The surface that this nanobody covers on its target, an acyl carrier protein from Eubacteriales, is a helical face with neighboring loops, where exposed hydrophobic side chains lie among many acidic ones.

Target sequence: MEFERIKEIISQQLGVNAESITMETSFTDDLGADSLDLVELVMALEEEFDIEMPDDEIENIKTVSDAVSFLKELL

Starting nanobody: DVQLQASGGGSVQAGGSLRLSCVASQNISYNYVLGWYRQVPGSQRERVALIYRGRPFVAGSVEGRFTISRDNAKNSIYLQMNNLKPEDSAVYYCRARRRGDYWGQGTQVTVSS

The predicted pose of the binder on its target:
């Protein structure tokens, strides 16, 4: 459930094919995301799931699985 | 409604510096993404720098040259632009975004060689 919604948001924010995204996909290494992309992605996730991430956790999100796990902890 | 007013643009020689200011009409919540964007005619706006919850982020093309900062007491954000290049010439816009999405008016930056 969360993984599919997160894939859609990543696809929209980074302009990548959602079908190419796996749990092991790295935002920077595999998708070429820069720090501005990550800030926008975090904000998009916060809006989608109606949550607010802690200040320091943006740096901890490196792969898709990190994003999925982190969101499950906040939901 | 929040209104944003950008200023500080102008003409400078390559290698010069400018400081852009953006003043909000009211206090903006800490959880808004504040930032600067720029646009050259015929292109889409590109992100230059963002500040989110006190943490600054800049585009790779301006890293080491541009610095974004926020002064909550003055409801303002700033863009310090150093070592300016002709390719930095653009209209610069400030933005505040969360659920609301507010744009300032543009301020022209022109860098001559």
């Amino acid at each position: 459930m969360e993984f599919e919604r997160i894939k859609e948001i990543i696809s929209q924010q980074l302009g990548v094919n959602a079908e190419s995204i796996t749990m092991e996909t790295s935002f920077t290494d595999d998708l070429g995301a820069d720090s501005l992309d990550l800030v926008e992605l975090v904000m998009a996730l916060e809006e989608e799931f109606d949550i607010e991430m802690p200040d320091d956790e943006i740096e901890n999100i490196k792969t898709v699985s990190d994003a999925v796990s982190f969101l499950k902890e906040l939901l | 409604d929040v209104q944003l007013q950008a200023s500080g643009g102008g003409s400078v020689q390559a290698g010069g510096s400018l400081r852009l200011s953006c003043v909000a009409s009211q206090n903006i919540s800490y959880n808004y993404v504040l930032g600067w964007y720029r646009q050259v005619p015929g292109s889409q706006r590109e992100r230059v720098a963002l500040i989110y919850r006190g943490r600054p982020f800049v585009a790779g093309s301006v890293e080491g040259r541009f610095t974004i900062s926020r002064d909550n007491a003055k409801n303002s954000i700033y863009l310090q632009m150093n070592n300016l290049k002709p390719e930095d010439s653009a209209v610069y816009y400030c933005r505040a975004r969360r659920r609301g999405d507010y744009w300032g008016q543009g301020t022209q930056v022109t860098v001559s060689s």

Every structure and every verdict on binding here is a computational prediction, not a measurement. Residues are numbered sequentially along each chain, without an antibody numbering scheme. Each mutant is compared with the parent sequence, the best design up to that point, and all replacements are in the binder.

The first mutant has phenylalanine in place of Tyr30, a CDR1 residue that hydrogen-bonds to target Asp55. In this binder, the replacement is not predicted to alter binding, and the parent stays. Lacking a hydroxyl, Phe30 finds no steady partner, so the original hydrogen bond seems to be worth little.

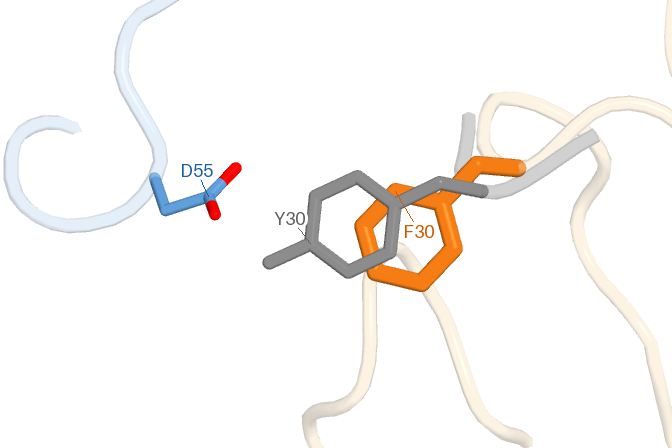
Phenylalanine in place of Tyr30 near target Asp55, with the old side chain gray, the new one orange and target residues blue. These views use one predicted model apiece and draw its polar contacts as dashes; the description keeps to bonds found in a majority of the models.

Next come glutamine in place of Tyr30, the partner of target Asp55, and valine in place of Ala59, which grazes target Leu36 from CDR2. The pair makes the binder bind worse in the prediction and is dropped. No reliable pose emerges, so contacts offer no explanation and neither replacement can be singled out.

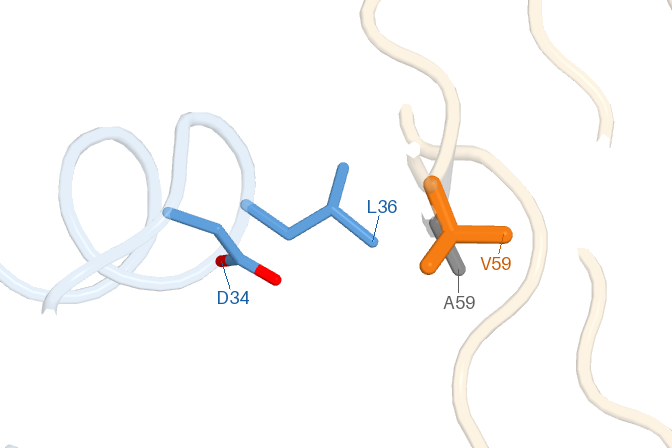
Valine in place of Ala59, with target Asp34 and Leu36.

Another mutant puts isoleucine in place of Val58, which brushes target Ser35 and Leu36 from CDR2, and glycine in place of Arg99, which forms a salt bridge from CDR3 to target Asp50. Together they probably make no difference to predicted binding, and neither is kept. Ile58 stays peripheral and Gly99 only skims target Glu47, suggesting that the lost bridge is dispensable.

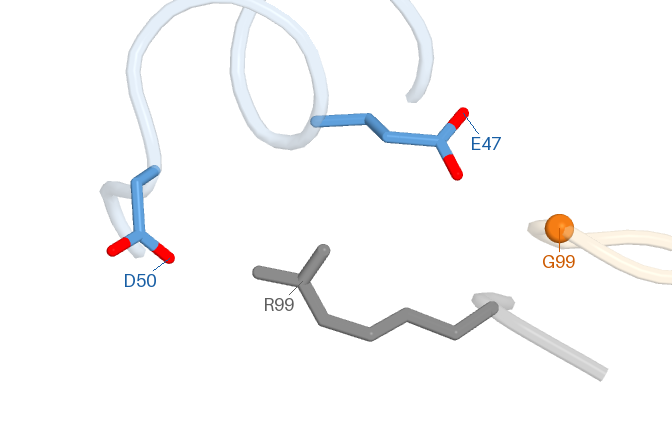
Glycine in place of Arg99, with target Glu47 and Asp50.

Leucine goes in place of Arg97, a CDR3 residue that pairs with target Glu40 and rests on target Met43. Predicted binding is essentially unaltered, and the parent stands. Leu97 keeps the methionine contact, while the salt bridges from binder positions 97 and 99 disappear. Nonpolar contact may be enough here.

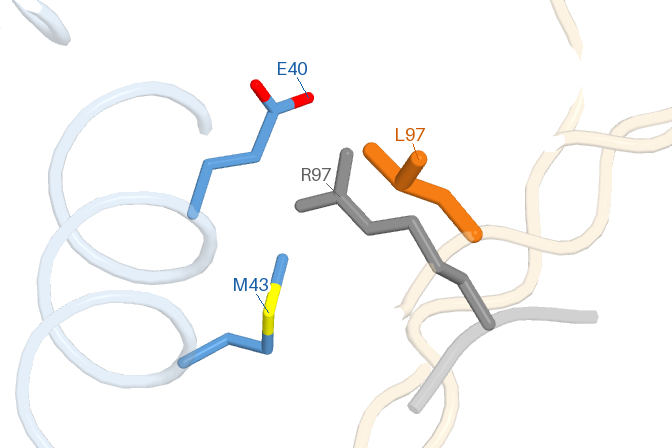
Leucine in place of Arg97, with target Glu40 and Met43.

Methionine in place of Val33, which sits against target Val39 and Met43 from CDR1, comes with alanine in place of Val58, at the fringe of target Ser35 and Leu36. This mutant is predicted to bind better and becomes the parent sequence. Met33 keeps the valine's partners and also reaches target Glu40, and binder Tyr52 now meets target Met43. A longer, flexible side chain plausibly fills this patch better, but Ala58, though still marginal, may share the credit.

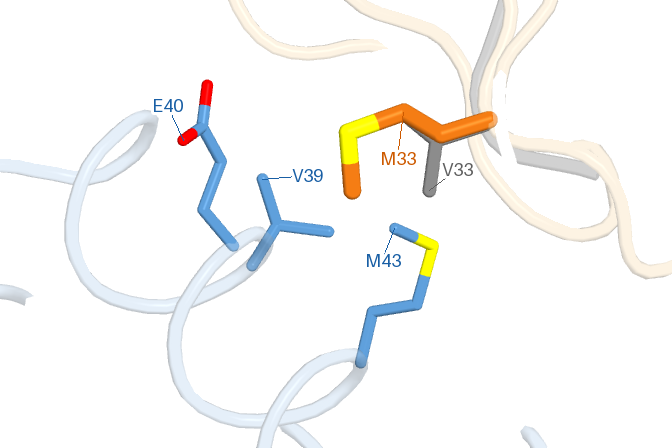
Methionine in place of Val33, with target Val39, Glu40 and Met43.

Tyrosine then goes in place of Ala58, which scarcely reaches target Ser35 and Leu36. It probably makes no difference to modelled binding and is not retained. The ring engages no more closely than the alanine, so added bulk apparently has little to fill.

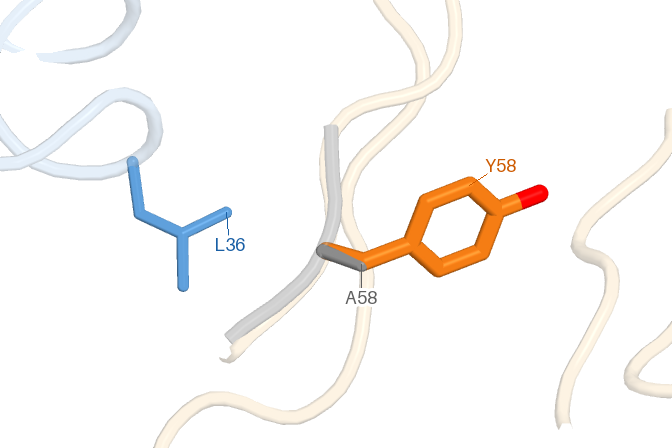
Tyrosine in place of Ala58, with target Leu36.

A CDR2 mutant has leucine in place of Arg55 and tyrosine in place of Phe57. The arginine hydrogen-bonds to the backbone of target Asp55 and forms a salt bridge with target Glu59, while the phenylalanine lies on target Val39. In this binder, the pair leaves predicted binding about the same, and the parent is unchanged. Leu55 only grazes target Asp55, and Tyr57 stays on Val39. The arginine's polar bonds look nonessential, at least with this companion replacement.

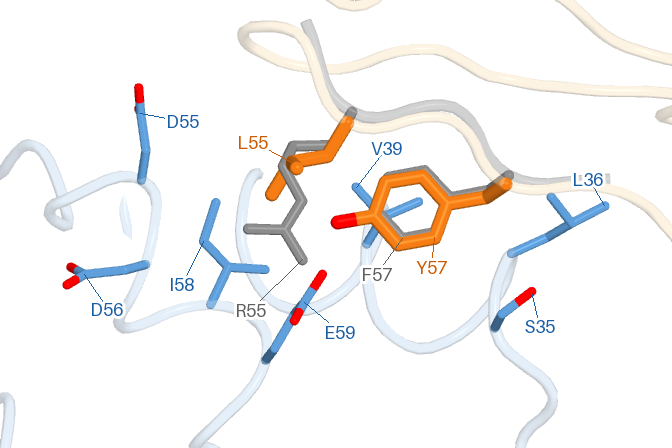
Tyrosine in place of Phe57 and leucine in place of Arg55, with target residues including Val39, Asp55 and Glu59.

Glycine in place of Arg55 removes the side chain that reaches target Asp55 and Glu59. The binder is predicted to bind worse, so the arginine stays. Gly55 has no steady contact, and binder Arg53 stops leaning on target Glu52, although new contacts form elsewhere. Since leucine was tolerated, lost bulk or a looser loop is a likelier cause in this parent than lost charge.

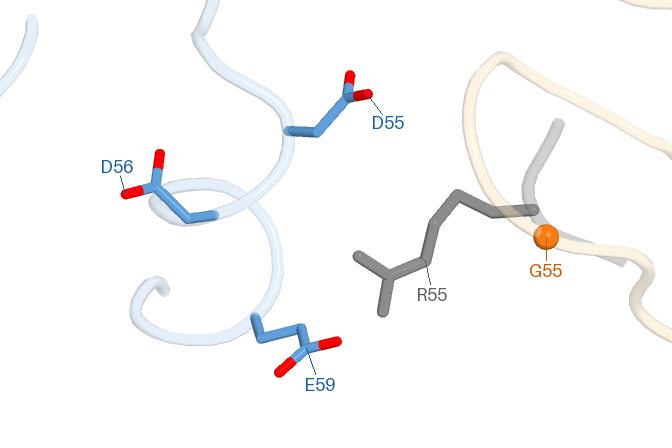
Glycine in place of Arg55, with target Asp55, Asp56 and Glu59.

Histidine in place of Tyr30, the hydrogen-bond donor to target Asp55, is combined with valine in place of Tyr52. This CDR2 tyrosine lies across target Val39, Met43 and Glu46 and hydrogen-bonds to the glutamate. The pair severely impairs predicted binding and is discarded. The complex cannot be modelled with confidence. Losing the well-connected Tyr52 is a plausible cause, but this mutant does not separate the replacements.

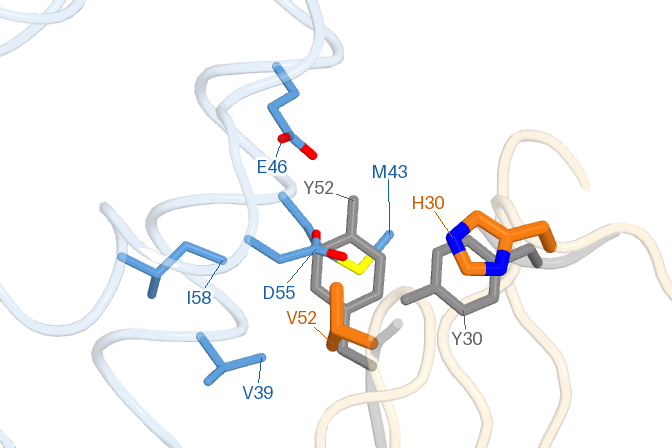
Valine in place of Tyr52 and histidine in place of Tyr30, with target Val39, Met43, Glu46, Asp55 and Ile58.

Arginine in place of Tyr30, which bonds to target Asp55, accompanies tyrosine in place of Ala58, beside target Ser35 and Leu36. In this binder, the combination boosts predicted binding, and both replacements enter the parent sequence. Arg30 forms salt bridges with target Glu52 and Asp55, and the backbone of Tyr58 hydrogen-bonds to target Ser35. Tyr58 alone was neutral, so the gain probably comes from a positive charge facing the acidic loop, perhaps with help from the tyrosine.

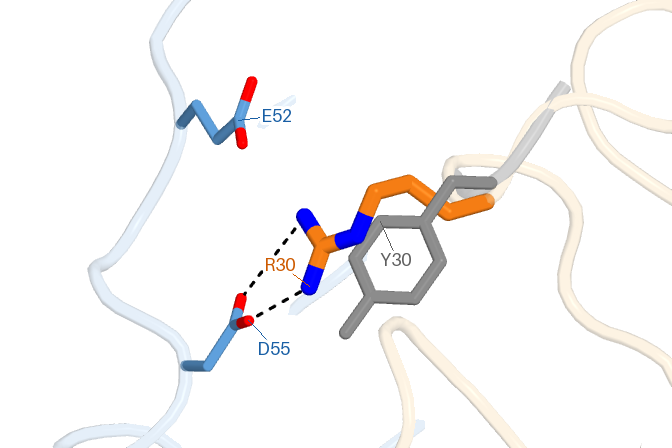
Arginine in place of Tyr30, with target Glu52 and Asp55.

Histidine goes in place of Arg97, whose partner in this parent is target Glu40. The mutant is expected to bind no differently and is set aside. His97 and binder Arg98 both settle against target Met43. As with leucine, nonpolar contact seems able to stand in for the salt bridge.

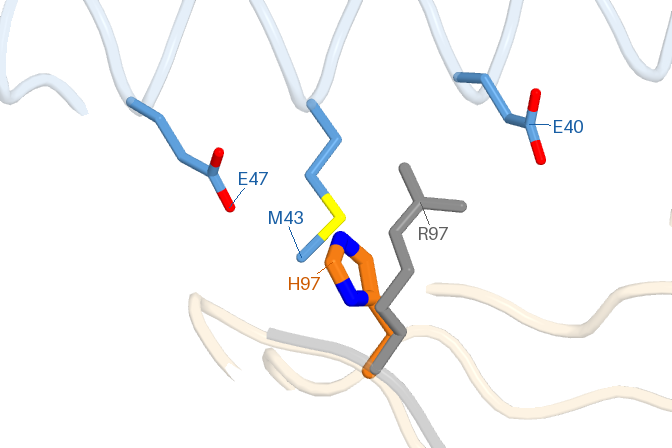
Histidine in place of Arg97, with target Glu40, Met43 and Glu47.

The next replacement is isoleucine in place of Phe57, whose ring rests on target Val39. It probably impairs binding, judging by the prediction, and is not kept. Ile57 touches target Ser35, Leu36 and Val39, but binder Tyr58 loses its bond to Ser35 and binder Tyr52 leaves target Ile58. A branched side chain may position its neighbors less well than a flat ring.

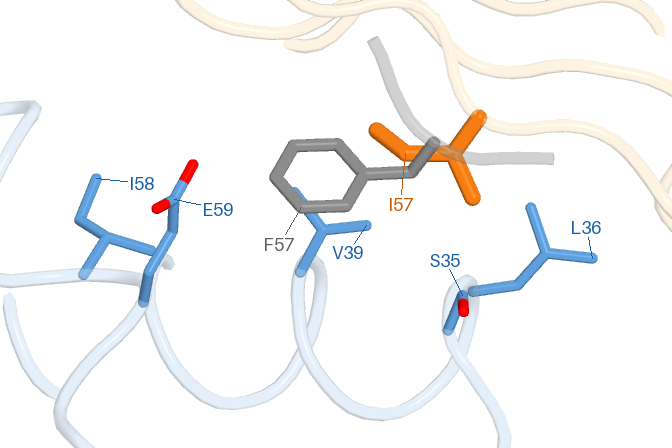
Isoleucine in place of Phe57, with target Ser35, Leu36, Val39, Ile58 and Glu59.

Glycine in place of Arg55 returns, now in the parent carrying Arg30 and Tyr58. Here the arginine bonds to the backbone of target Asp55 and leans on target Asp56. The replacement boosts predicted binding and joins the parent sequence. Gly55 hardly touches the target, but binder Arg53 gains a backbone-to-backbone hydrogen bond with target Asp56, Arg30 bonds to the backbone of target Met53, and binder Leu50 shifts from target Glu40 to Val39. Glycine may let the loop settle closer. The reversal could reflect that Arg55 no longer bridges to target Glu59 in this parent, leaving less to lose.

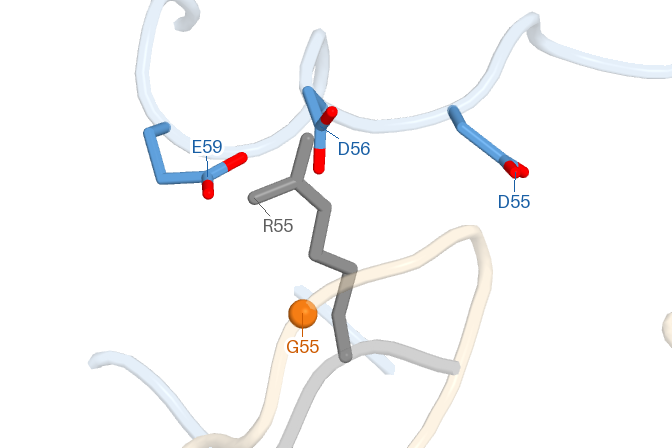
Glycine in place of Arg55, with target Asp55, Asp56 and Glu59.

Serine goes in place of Arg53. This CDR2 arginine forms a salt bridge with target Glu46, lies against target Glu52 and Ile58, and hydrogen-bonds to the backbone at target Met53 and Asp56. The mutant is predicted to bind far worse and is dropped. It has no trustworthy pose. Serine presumably lacks both the reach and the charge to link the target's helix and loop.

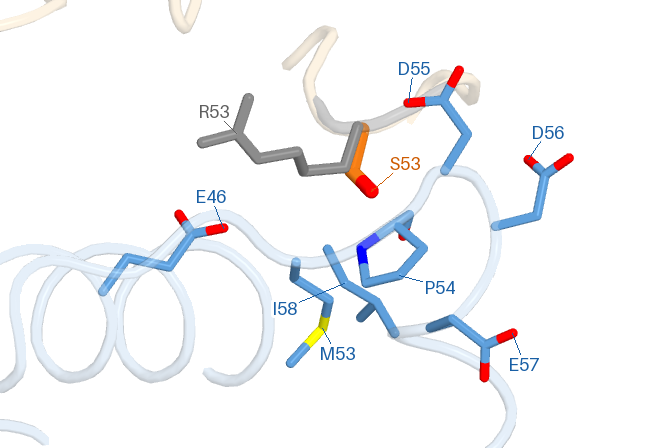
Serine in place of Arg53, with target Glu46 and the stretch from Met53 to Ile58.

Arginine in place of Tyr52 exchanges the ring that covers target Val39 and Met43 and bonds to target Glu46. It greatly impairs predicted binding, and the tyrosine stays. Arg52 still touches the hydrophobic pair and forms salt bridges with target Glu46 and Asp55. However, binder Arg30 loses its hold on target Met53 and Asp55, and binder Arg53 loses its backbone bond to target Asp56. The new arginine may compete with its neighbors and, like valine, may be a poor substitute for the ring.

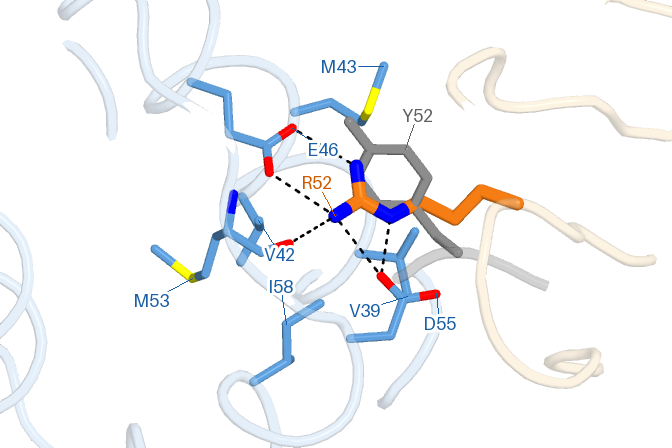
Arginine in place of Tyr52, with target residues including Val39, Met43, Glu46 and Asp55.

Leucine goes in place of Phe57, which by now contacts target Ser35, Val39, Ile58 and Glu59. In this binder, the replacement sharply reduces predicted binding and is rejected. Leu57 reaches only Ser35 and Val39, and the backbone bonds that arrived with Gly55 vanish. Taken with the isoleucine and tyrosine mutants, this suggests that the position needs an aromatic ring as well as hydrophobicity.

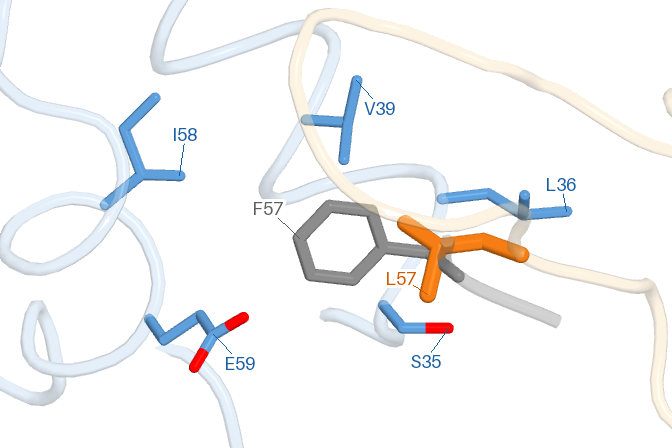
Leucine in place of Phe57, with target Ser35, Leu36, Val39, Ile58 and Glu59.

Another mutant has glycine in place of Arg98, a CDR3 residue that pairs with target Glu46 in the starting design but now merely brushes target Met43. It is predicted to bind better and becomes the parent sequence. Gly98 makes no steady contact, binder Asn31 gains a hydrogen bond to target Glu52, and binder Met33 leaves target Val39. These shifts do not clearly explain the gain, though shedding a long, unpaired side chain may help.

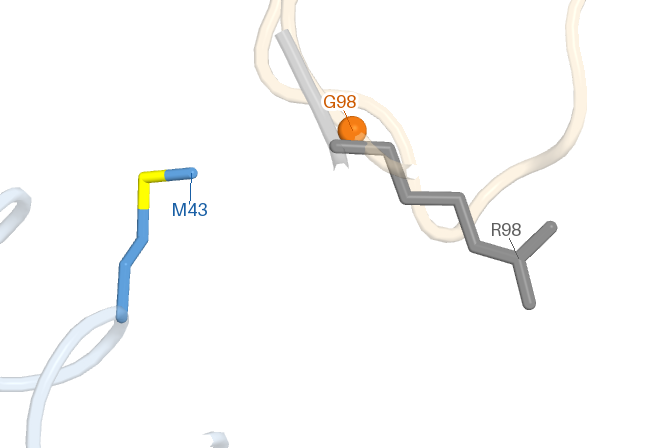
Glycine in place of Arg98, with target Met43.

Alanine goes in place of Gly54, which lightly touches target Asp55 and Asp56 from CDR2. By the prediction, this probably impairs binding, so the glycine remains. Ala54 meets target Ile58 and Glu59, but binder Asn31 loses its bond to target Glu52, and binder Arg47 its bond to the backbone of target Leu36. Even a methyl group may nudge this closely fitted loop out of position.

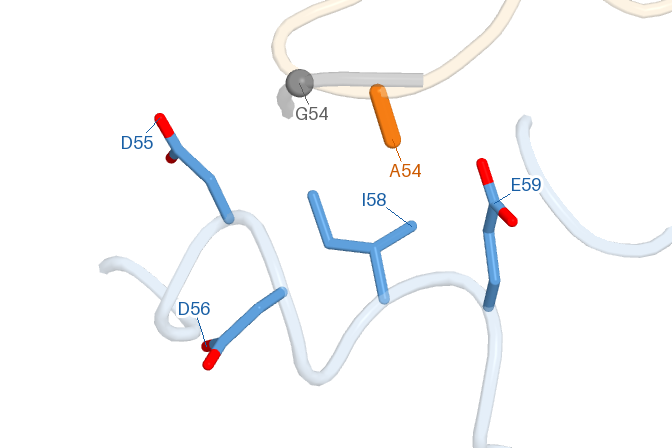
Alanine in place of Gly54, with target Asp55, Asp56, Ile58 and Glu59.

Isoleucine in place of Met33, which lies on target Met43, is paired with alanine in place of Gly54, next to target Asp55 and Asp56. The pair greatly reduces predicted binding and is not kept. Ile33 contacts target Glu40 and Met43, and Ala54 presses on target Asp55. Binder Asn31 and Arg53 lose their bonds to target Glu52 and Asp56, and binder Phe57 leaves target Ile58. The drop exceeds that with alanine alone, so the branched isoleucine probably adds to the misfit.

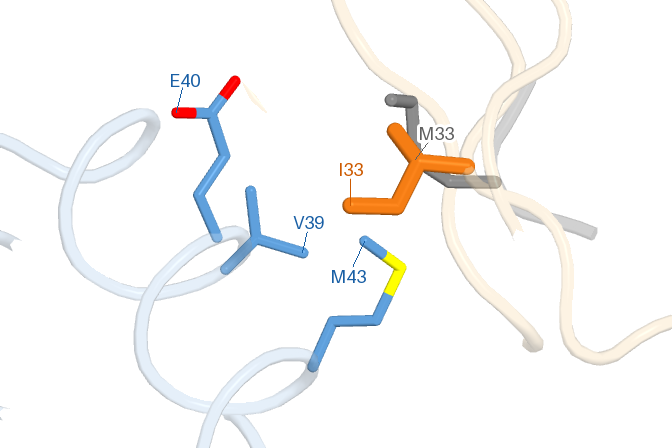
Isoleucine in place of Met33, with target Val39, Glu40 and Met43.

The best design overall carries arginine in place of Tyr30, methionine in place of Val33, glycine in place of Arg55, tyrosine in place of Val58 and glycine in place of Arg98. It is predicted to bind far better than the starting nanobody, with a confidently modelled interface.

Final nanobody: DVQLQASGGGSVQAGGSLRLSCVASQNISRNYMLGWYRQVPGSQRERVALIYRGGPFYAGSVEGRFTISRDNAKNSIYLQMNNLKPEDSAVYYCRARGRGDYWGQGTQVTVSS

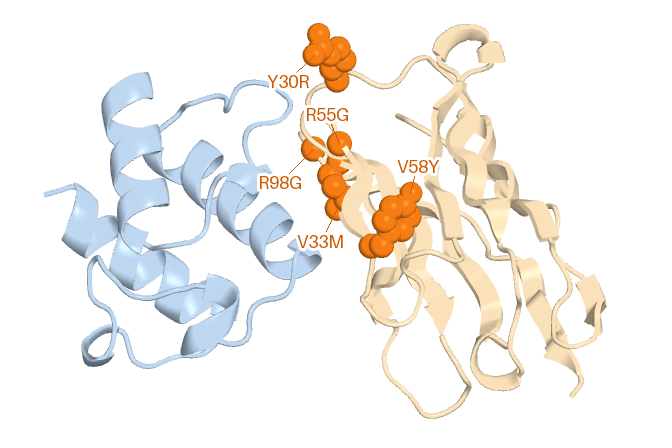
The whole final complex, with the target pale blue, the binder pale orange and the side chains that differ from the start shown as orange spheres.

For this target, the predictions favor covering the hydrophobic patch at Val39, Met43 and Ile58 with aromatic rings at binder positions 52 and 57, probably helped by a flexible methionine at 33. They favor arginine where it meets well-placed acidic partners: binder Arg53 between target Glu46 and the loop backbone, and binder Arg30 at target Asp55. In the framework, Arg47 bridges to target Asp34, Asp37 and Glu40, and CDR2's Leu50 covers target Leu36 and Val39, though neither is tested by replacement. Glycine is favored at binder positions 54 and 98, and at 55 only in the parent that already carries Arg30 and Tyr58. Binder positions 58 and 97 are tolerant.

The predictions argue against aliphatic replacements for binder Phe57, shortening Arg53, giving up the ring of Tyr52 or adding a side chain at 54. They also argue against adding positive charge indiscriminately: acidic as this surface is, arginine fares badly at binder position 52 and appears dispensable in CDR3.